The target is a RusA family crossover junction endodeoxyribonuclease.

Target sequence: MTARIEFSVRLVAGKQRHRLDRRHARMYTPDETLRAERAIAAACREAMAEAGIQPLPFGPHEPVILTVDAYRPLPESRPKSVRSEPDTYKPDADNEAKLVMDALNGLVWADDAQVVDLHVVKHPRVRGQAERMDISIAPGWSGRKDETEEM

Starting binder: SLRAQVFARGQTLVENSKNPRAIRNFVQAALDIAGREGLTDEERAFLREAGRRRAVLREEARRRQ

The predicted pose of the binder on its target:
Amino acid sequence: MTARIEFSVRLVAGKQRHRLDRRHARMYTPDETLRAERAIAAACREAMAEAGIQPLPFGPHEPVILTVDAYRPLPESRPKSVRSEPDTYKPDADNEAKLVMDALNGLVWADDAQVVDLHVVKHPRVRGQAERMDISIAPGWSGRKDETEEM
Amino acid sequence: SLRAQVFARGQTLVENSKNPRAIRNFVQAALDIAGREGLTDEERAFLREAGRRRAVLREEARRRQ
């Protein structure tokens, strides 16, 4: 049984190399990244529970559309005349997607390969905007059956 | 039942997944459900097996590095 799941988390995070300040740090997930991953998973579990959706609503090979919309405030350092700017700063969009997929794999779908359509948008940074990621999960295209149903 | 269906899906995941993170995420979700109602003996045995499988996968991933 497939479902639509939507939720938000009050953070923006991704898998980032800039937190690697020692050579062996590459062997470990940074605590901050792990906390963000857990927060995403917990928010998703909460949204699923509120909607009456049990874990693994997408079974093996069922296609998934994953959408991630990231929002951040404009840094305080910007001149007051600046109200918004493109978010051309880390984390990279692909790293944000990877963090979200890591949090949802085994919870929402069984294998990342099931995500057939991935949308990630780093929205403009806007002065006073609440930091968040809005996450949406929906059924993907499930294929075309042979139109001769009874033969 | 719906709960039995969830655990059947989890068993398929544990048997087929190569990703220890996916197994961890499912186990956490199953524990959240079971925490309200308690675990049956079968569910407890399944979760122990999931833990063993995850450990094997983590060790395999480490050796490939």

Nobody has measured binding here: the structures and the effects described are all outputs of a structure prediction model.

Is the p.Arg9Ile variant worth pursuing for binding? No, it is predicted to bind far worse than the template, which at this point is the starting design. Arg9 sits on the binder's first helix, where its long side chain lies against the target's Leu56. With Ile9 the model no longer settles on a reliable placement, so there are no new contacts to read. A likely reason is that Ile is purely greasy and gives up the polar character Arg has at this spot. The template keeps Arg9.

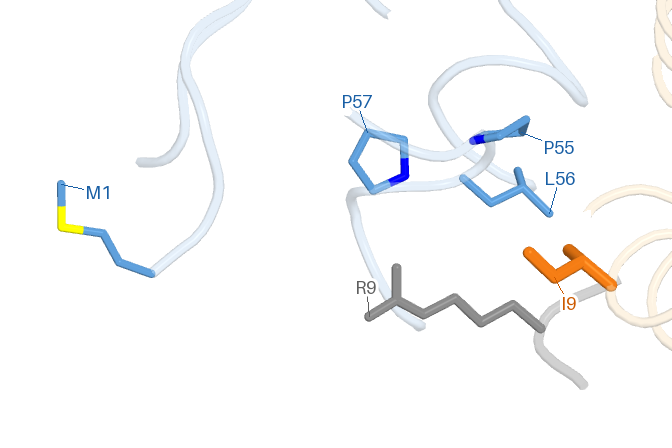
Close-up of p.Arg9Ile with the target's Met1, Pro55, Leu56 and Pro57; the old side chain is gray, the new one orange and the target blue. Dashes in these pictures mark polar contacts in a single prediction; the discussion ignores those that don't recur across predictions.

Could I trouble you to assess whether p.Asn19Asp turns this binder into a better or a worse binder? Neither; the prediction is comparable binding. Residue 19 is in the loop between the helices, and Asn19 only grazes the target's Asn105. Asp19 forms a hydrogen bond to that same Asn105. Both side chains are small and polar, and one extra hydrogen bond at a loop position may simply count for little. The template stays as it is.

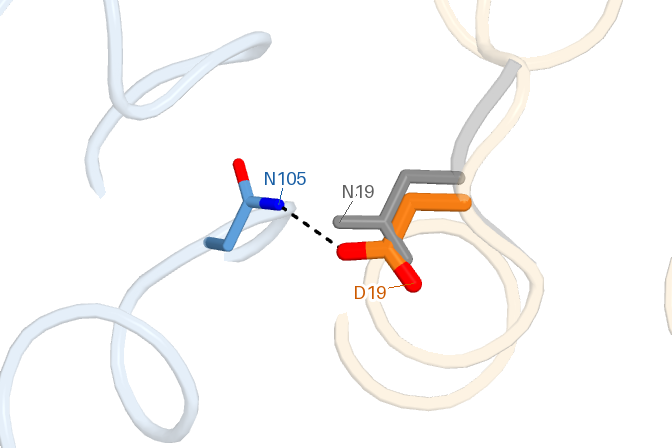
Close-up of p.Asn19Asp beside the target's Asn105.

Would it be possible for you to tell me how binding shifts, if at all, with the p.Val6Ile + p.Ala22Leu + p.Arg24Lys + p.Asn25Met variant of this binder? It shifts sharply downward in the prediction, and the template is kept. In the template, Val6 rests on the target's Gln54 and Pro55, and Ala22 on Asn105. Arg24 forms a salt bridge with Glu37, while the side chain of Asn25 hydrogen-bonds to the backbone of Asp102, Ala103 and Asn105. The model gives this variant no dependable pose. Met25 cannot make Asn25's hydrogen bonds, which may contribute, but four mutations arrive together and none can be singled out.

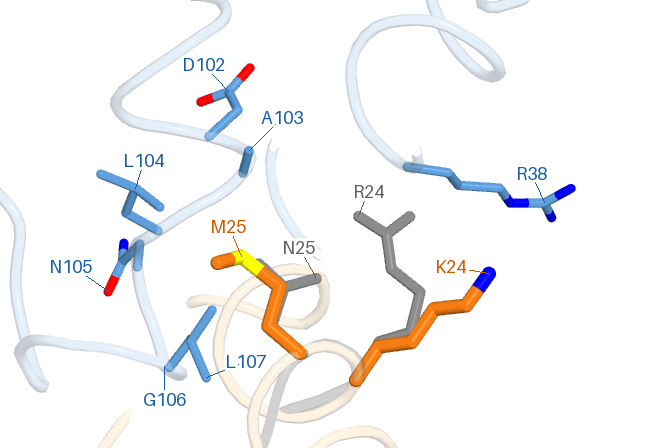
Close-up of p.Asn25Met and p.Arg24Lys, laid onto the earlier design's pose, with the target's Arg38, Asp102, Ala103, Leu104, Asn105, Gly106 and Leu107.

I'm deciding whether to order the p.Thr12Ile variant of this binder. Does it bind the target better or worse than the template? Neither; it is predicted to be about the same. Thr12, on the first helix, has no lasting contact with the target, and Ile12 manages only a light touch on Pro60. Elsewhere, the binder's Phe26 loses its packing on Pro55. A greasier side chain gains little where there is so little target surface to cover. Thr12 remains in the template.

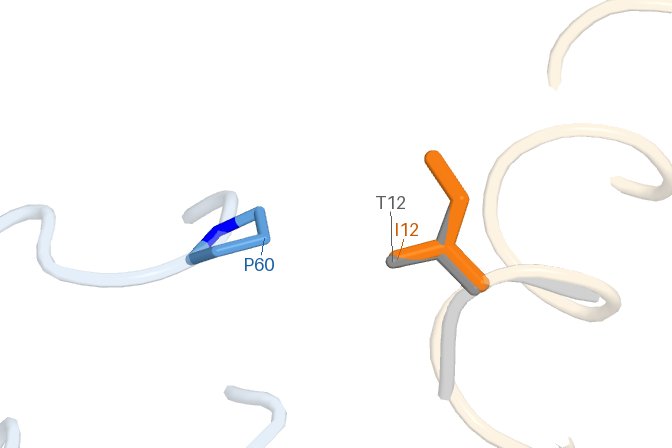
Close-up of p.Thr12Ile near the target's Pro60.

Will p.Leu2His let the binder engage the target more strongly? No, about as strongly, according to the model. Position 2 is at the start of the first helix, and both Leu2 and His2 lie against the target's Gln54. Further along, Arg9 gains a hydrogen bond to the backbone of Pro57, while Phe26 loses Pro55. His is more polar than Leu, yet it covers the same neighbor, which fits the flat result. The template keeps Leu2.

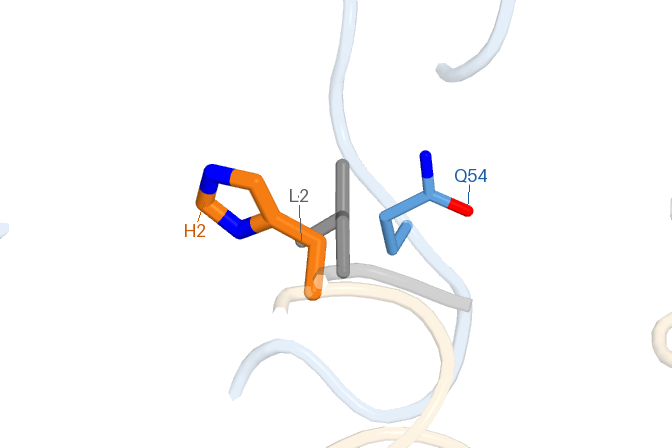
Close-up of p.Leu2His against the target's Gln54.

Is the p.Asp32Tyr variant worth pursuing for binding? Not for binding; it is predicted to be unchanged. On the second helix, Asp32 pairs its negative charge with the target's Arg45. Tyr32 gives up that salt bridge but still packs on Arg45 and reaches Ala49 too. The broad aromatic surface probably makes up for the lost charge pair. Asp32 stays in the template.

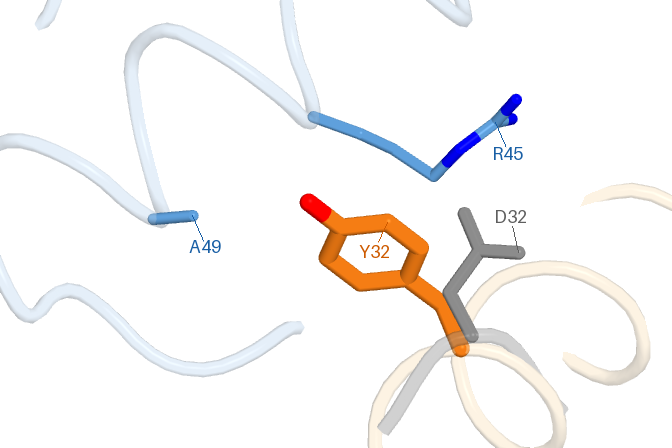
Close-up of p.Asp32Tyr with the target's Arg45 and Ala49.

Could I trouble you to assess whether p.Arg24Asn turns this binder into a better or a worse binder? Neither; it stays comparable in the prediction. Arg24, on the second helix, forms a salt bridge with the target's Glu37, and the uncharged Asn24 has no lasting contact at all. Arg21 also loses its contacts with Asp102, and Asn25 its hydrogen bond to the backbone there. Meanwhile Arg9 picks up a hydrogen bond to the backbone of Pro57, packing on Gly59 and a salt bridge with Glu62. These gains may offset the losses. The template is unchanged.

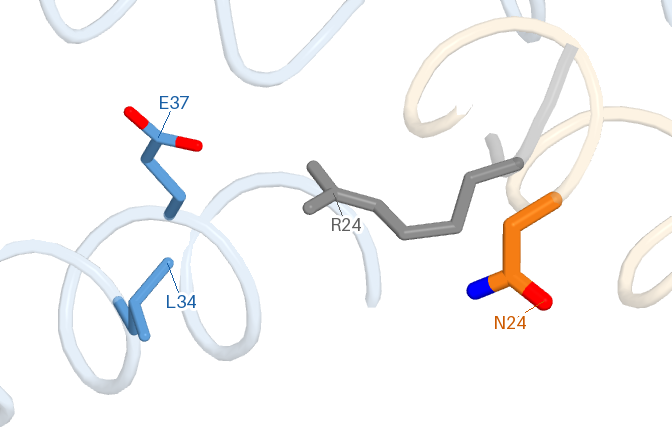
Close-up of p.Arg24Asn near the target's Leu34 and Glu37.

Would it be possible for you to tell me how binding shifts, if at all, with the p.Leu13Phe variant of this binder? It isn't expected to shift. Leu13 faces the target from the first helix and covers Leu56, Gly106 and Ala110. Phe13 covers the same three residues. Both side chains are large and greasy, which suits this nonpolar patch, and the extra bulk seems to be tolerated without helping. Leu13 is retained.

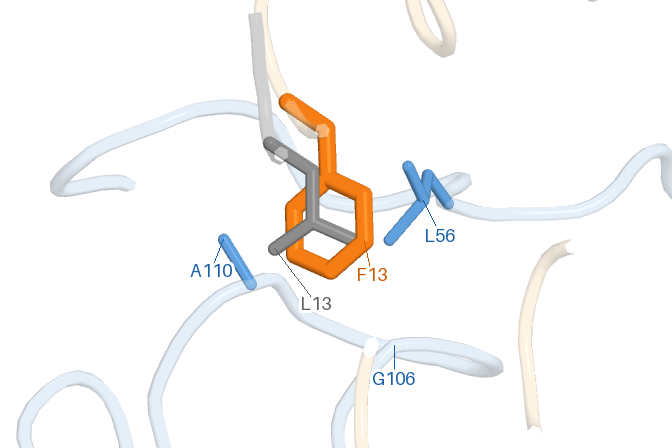
Close-up of p.Leu13Phe over the target's Leu56, Gly106 and Ala110.

I'm deciding whether to order the p.Arg9Asn + p.Gly10Leu + p.Arg21Lys + p.Gln28Asp variant of this binder. Does it bind the target better or worse than the template? Worse; predicted binding drops by a wide margin. In the template, Arg9 packs on the target's Leu56, which Gly10 barely meets. Arg21 forms salt bridges with Glu37 and Asp102, though it also sits near the like-charged Lys15, and Gln28 just brushes Arg45. The variant has no trustworthy pose, so its own contacts are unknown. With four mutations at once, the blame can't be assigned. The template carries on without them.

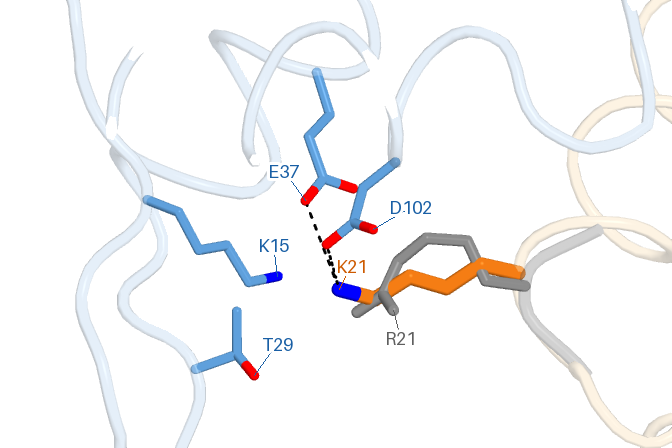
Close-up of p.Arg21Lys, one of the four mutations, with the target's Lys15, Thr29, Glu37 and Asp102.

Will p.Leu13Ile let the binder engage the target more strongly? No, less strongly, the model predicts. Ile13 still touches Leu56, Gly106 and Ala110, just as Leu13 does. Arg9 even gains contacts with Pro57, Gly59 and Glu62, while Phe26 loses Pro55 and Asp32 loses its packing on Arg45. Ile is as greasy as Leu but branches differently, so a poorer fit is possible; the contact pattern alone doesn't settle it. Leu13 stays.

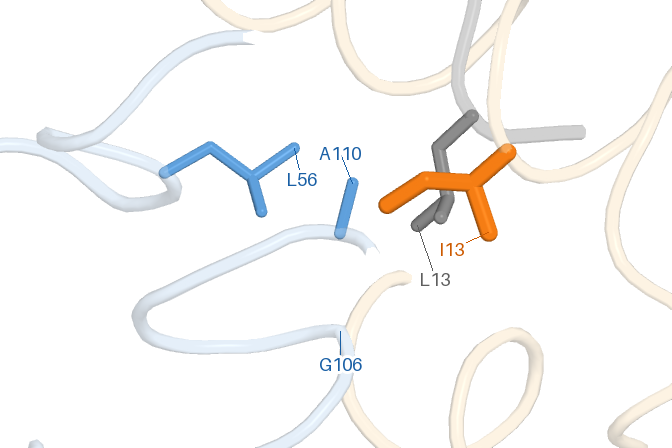
Close-up of p.Leu13Ile with the target's Leu56, Gly106 and Ala110.

Is the p.Leu13Lys variant worth pursuing for binding? No, it is predicted to bind far worse. Leu13 covers the nonpolar patch of Leu56, Gly106 and Ala110, and with Lys13 the model finds no pose it can stand behind. The probable reason is that a charged side chain is poorly suited to a greasy surface that offers it no partner. The template again keeps Leu13.

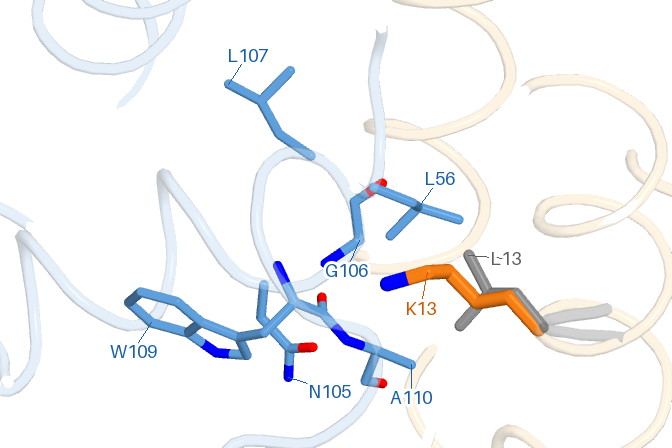
Close-up of p.Leu13Lys, laid onto the earlier design's pose, with the target's Leu56, Asn105, Gly106, Leu107, Trp109 and Ala110.

Could I trouble you to assess whether p.Arg9Asp turns this binder into a better or a worse binder? A worse binder, by prediction. Arg9 packs on the target's Leu56, whereas the shorter Asp9 only skims Pro55 and Leu56. It also reverses the charge in a region where the target's acidic Glu62 can come within reach of residue 9, as other models show, so repulsion may add to the lost packing. Arg9 is kept.

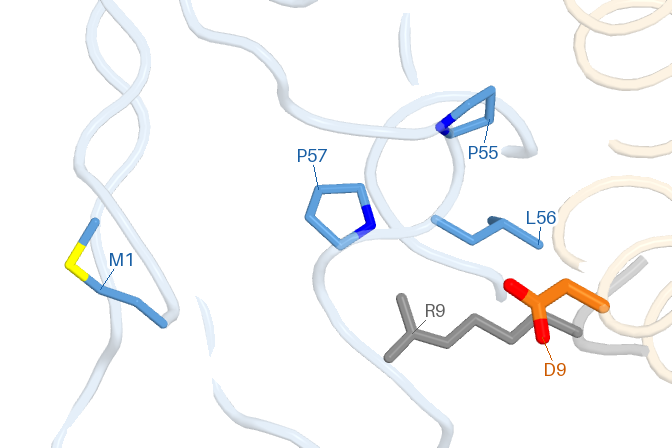
Close-up of p.Arg9Asp with the target's Met1, Pro55, Leu56 and Pro57.

Would it be possible for you to tell me how binding shifts, if at all, with the p.Asn19His variant of this binder? No shift is predicted. Asn19 grazes the target's Asn105 from the loop, and His19 has no lasting contact. Arg9 gains a hydrogen bond to the backbone of Pro57. Since so slight a touch is lost, a flat result is unsurprising. Asn19 remains in the template.

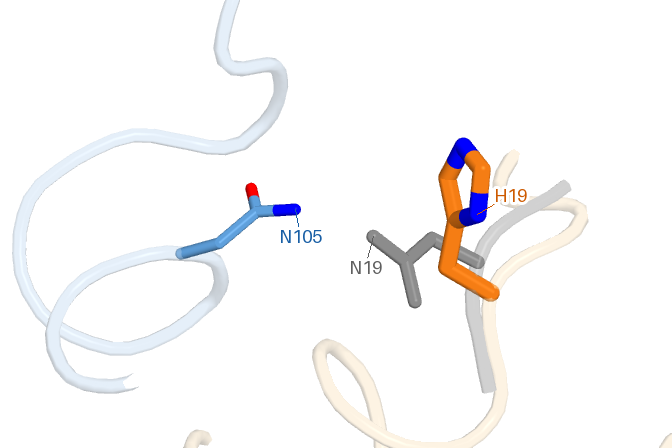
Close-up of p.Asn19His near the target's Asn105.

I'm deciding whether to order the p.Leu2Ala variant of this binder. Does it bind the target better or worse than the template? Better; predicted binding improves. Leu2 packs on the target's Gln54, and the much smaller Ala2 hardly reaches it. Arg9 gains a hydrogen bond to the backbone of Pro57 and packing on Gly59, but Phe26 loses Pro55 and Asp32 loses its packing on Arg45. With gains and losses so mixed, the contacts don't clearly explain the improvement. Ala2 joins the template.

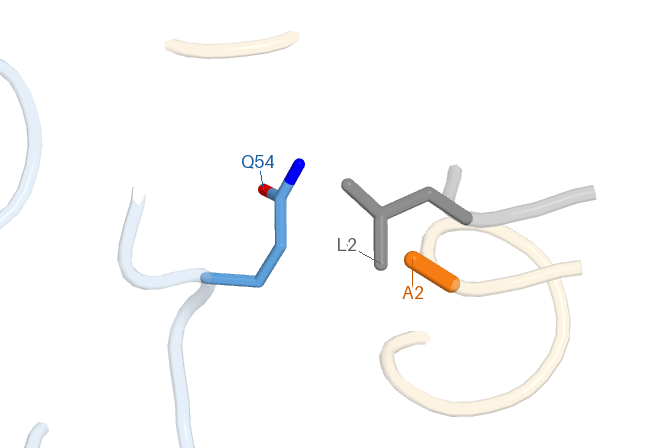
Close-up of p.Leu2Ala beside the target's Gln54.

Will p.Arg21Lys let the binder engage the target more strongly? No, about as strongly, in the model's estimate. Arg21, on the second helix, forms salt bridges with the target's Glu37 and Asp102. Lys21 keeps both, and remains close to the like-charged Lys15. It loses some packing on Glu37, and Arg9 loses Gly59. The positive charge appears to be what matters, and either residue supplies it. The template keeps Arg21.

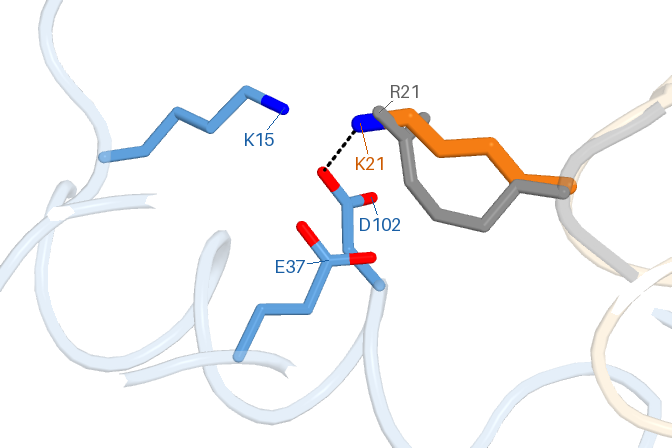
Close-up of p.Arg21Lys with the target's Lys15, Glu37 and Asp102.

Is the p.Ala34Tyr variant worth pursuing for binding? Yes, it is predicted to bind better. Ala34, on the second helix, has no lasting contact with the target. Tyr34 packs on Gln54 and Pro55 and forms a hydrogen bond to Gln54. A large side chain that is both aromatic and polar plausibly suits this pair of neighbors. Tyr34 enters the template alongside Ala2.

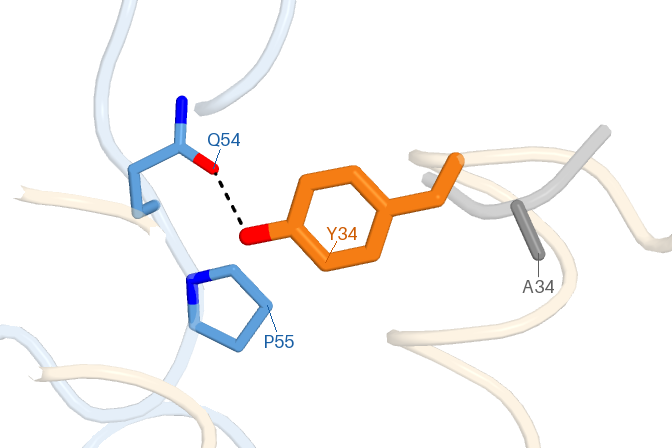
Close-up of p.Ala34Tyr with the target's Gln54 and Pro55.

Could I trouble you to assess whether p.Arg3Glu + p.Arg9Asn + p.Arg21Lys + p.Gln28Asp turns this binder into a better or a worse binder? A better binder, and by a large predicted margin. Glu3, like Arg3, has no lasting contact. Asn9 gives up Arg9's many contacts around Leu56, Pro57, Gly59 and Glu62, keeping a faint touch on Leu56. Lys21 has salt bridges with both Glu37 and Asp102, where Arg21 in this template has only the one with Glu37. Asp28 forms a new salt bridge with Arg38, a sensible pairing of opposite charges, while Ala29 loses Pro55. The credit belongs to the group, as no single mutation is isolated. All four join the template.

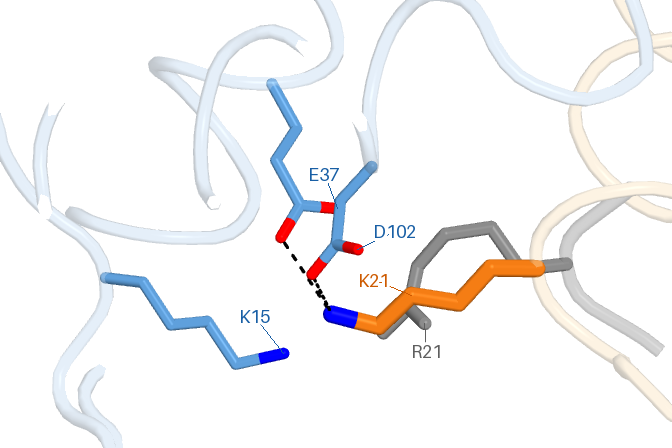
Close-up of p.Arg21Lys, one of the four mutations, with the target's Lys15, Glu37 and Asp102.

This last variant is the best design overall, predicted to bind far better than the starting one. It carries p.Leu2Ala + p.Arg3Glu + p.Arg9Asn + p.Arg21Lys + p.Gln28Asp + p.Ala34Tyr.

Final binder: SAEAQVFANGQTLVENSKNPKAIRNFVDAALDIYGREGLTDEERAFLREAGRRRAVLREEARRRQ

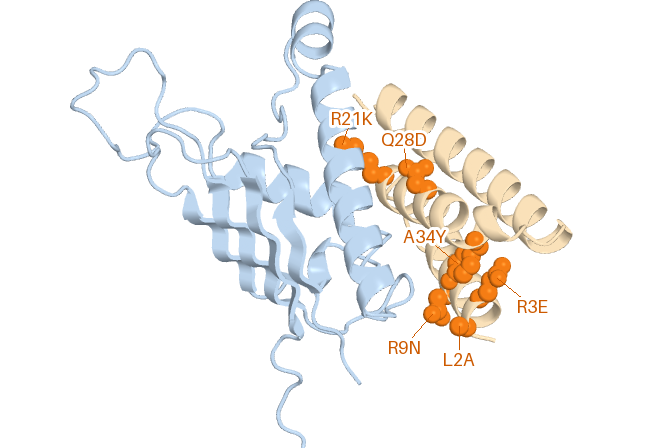
The whole final complex, with the target pale blue, the binder pale orange and the side chains that differ from the start shown as orange spheres.

So what does this target want from a binder? The predictions favor a large greasy side chain at position 13, over Leu56, Gly106 and Ala110: Leu or Phe, not Ile, and above all not Lys. They favor a positive charge at position 21, Arg or Lys, facing Glu37 and Asp102. Arg24 also pairs with Glu37, though Asn there costs little. Opposite the target's Arg38 and Arg45, acids at 28 and 32 make salt bridges; Tyr32 does about as well as Asp32, and Asp28 has been tried only in groups. Tyr34 suits Gln54 and Pro55, and Ala is preferred to Leu at position 2.

Asn25 is worth keeping for its hydrogen bonds to the target's backbone, and Val6, Phe26 and Ile33 for their greasy contacts around Pro55 and Leu56, though none of these four has been tested alone. At position 9, avoid Ile and Asp. Asn9 appears in one group that fares far worse and one that fares far better, so its own effect stays open. Positions 12 and 19 tolerate the changes tried and offer little to gain.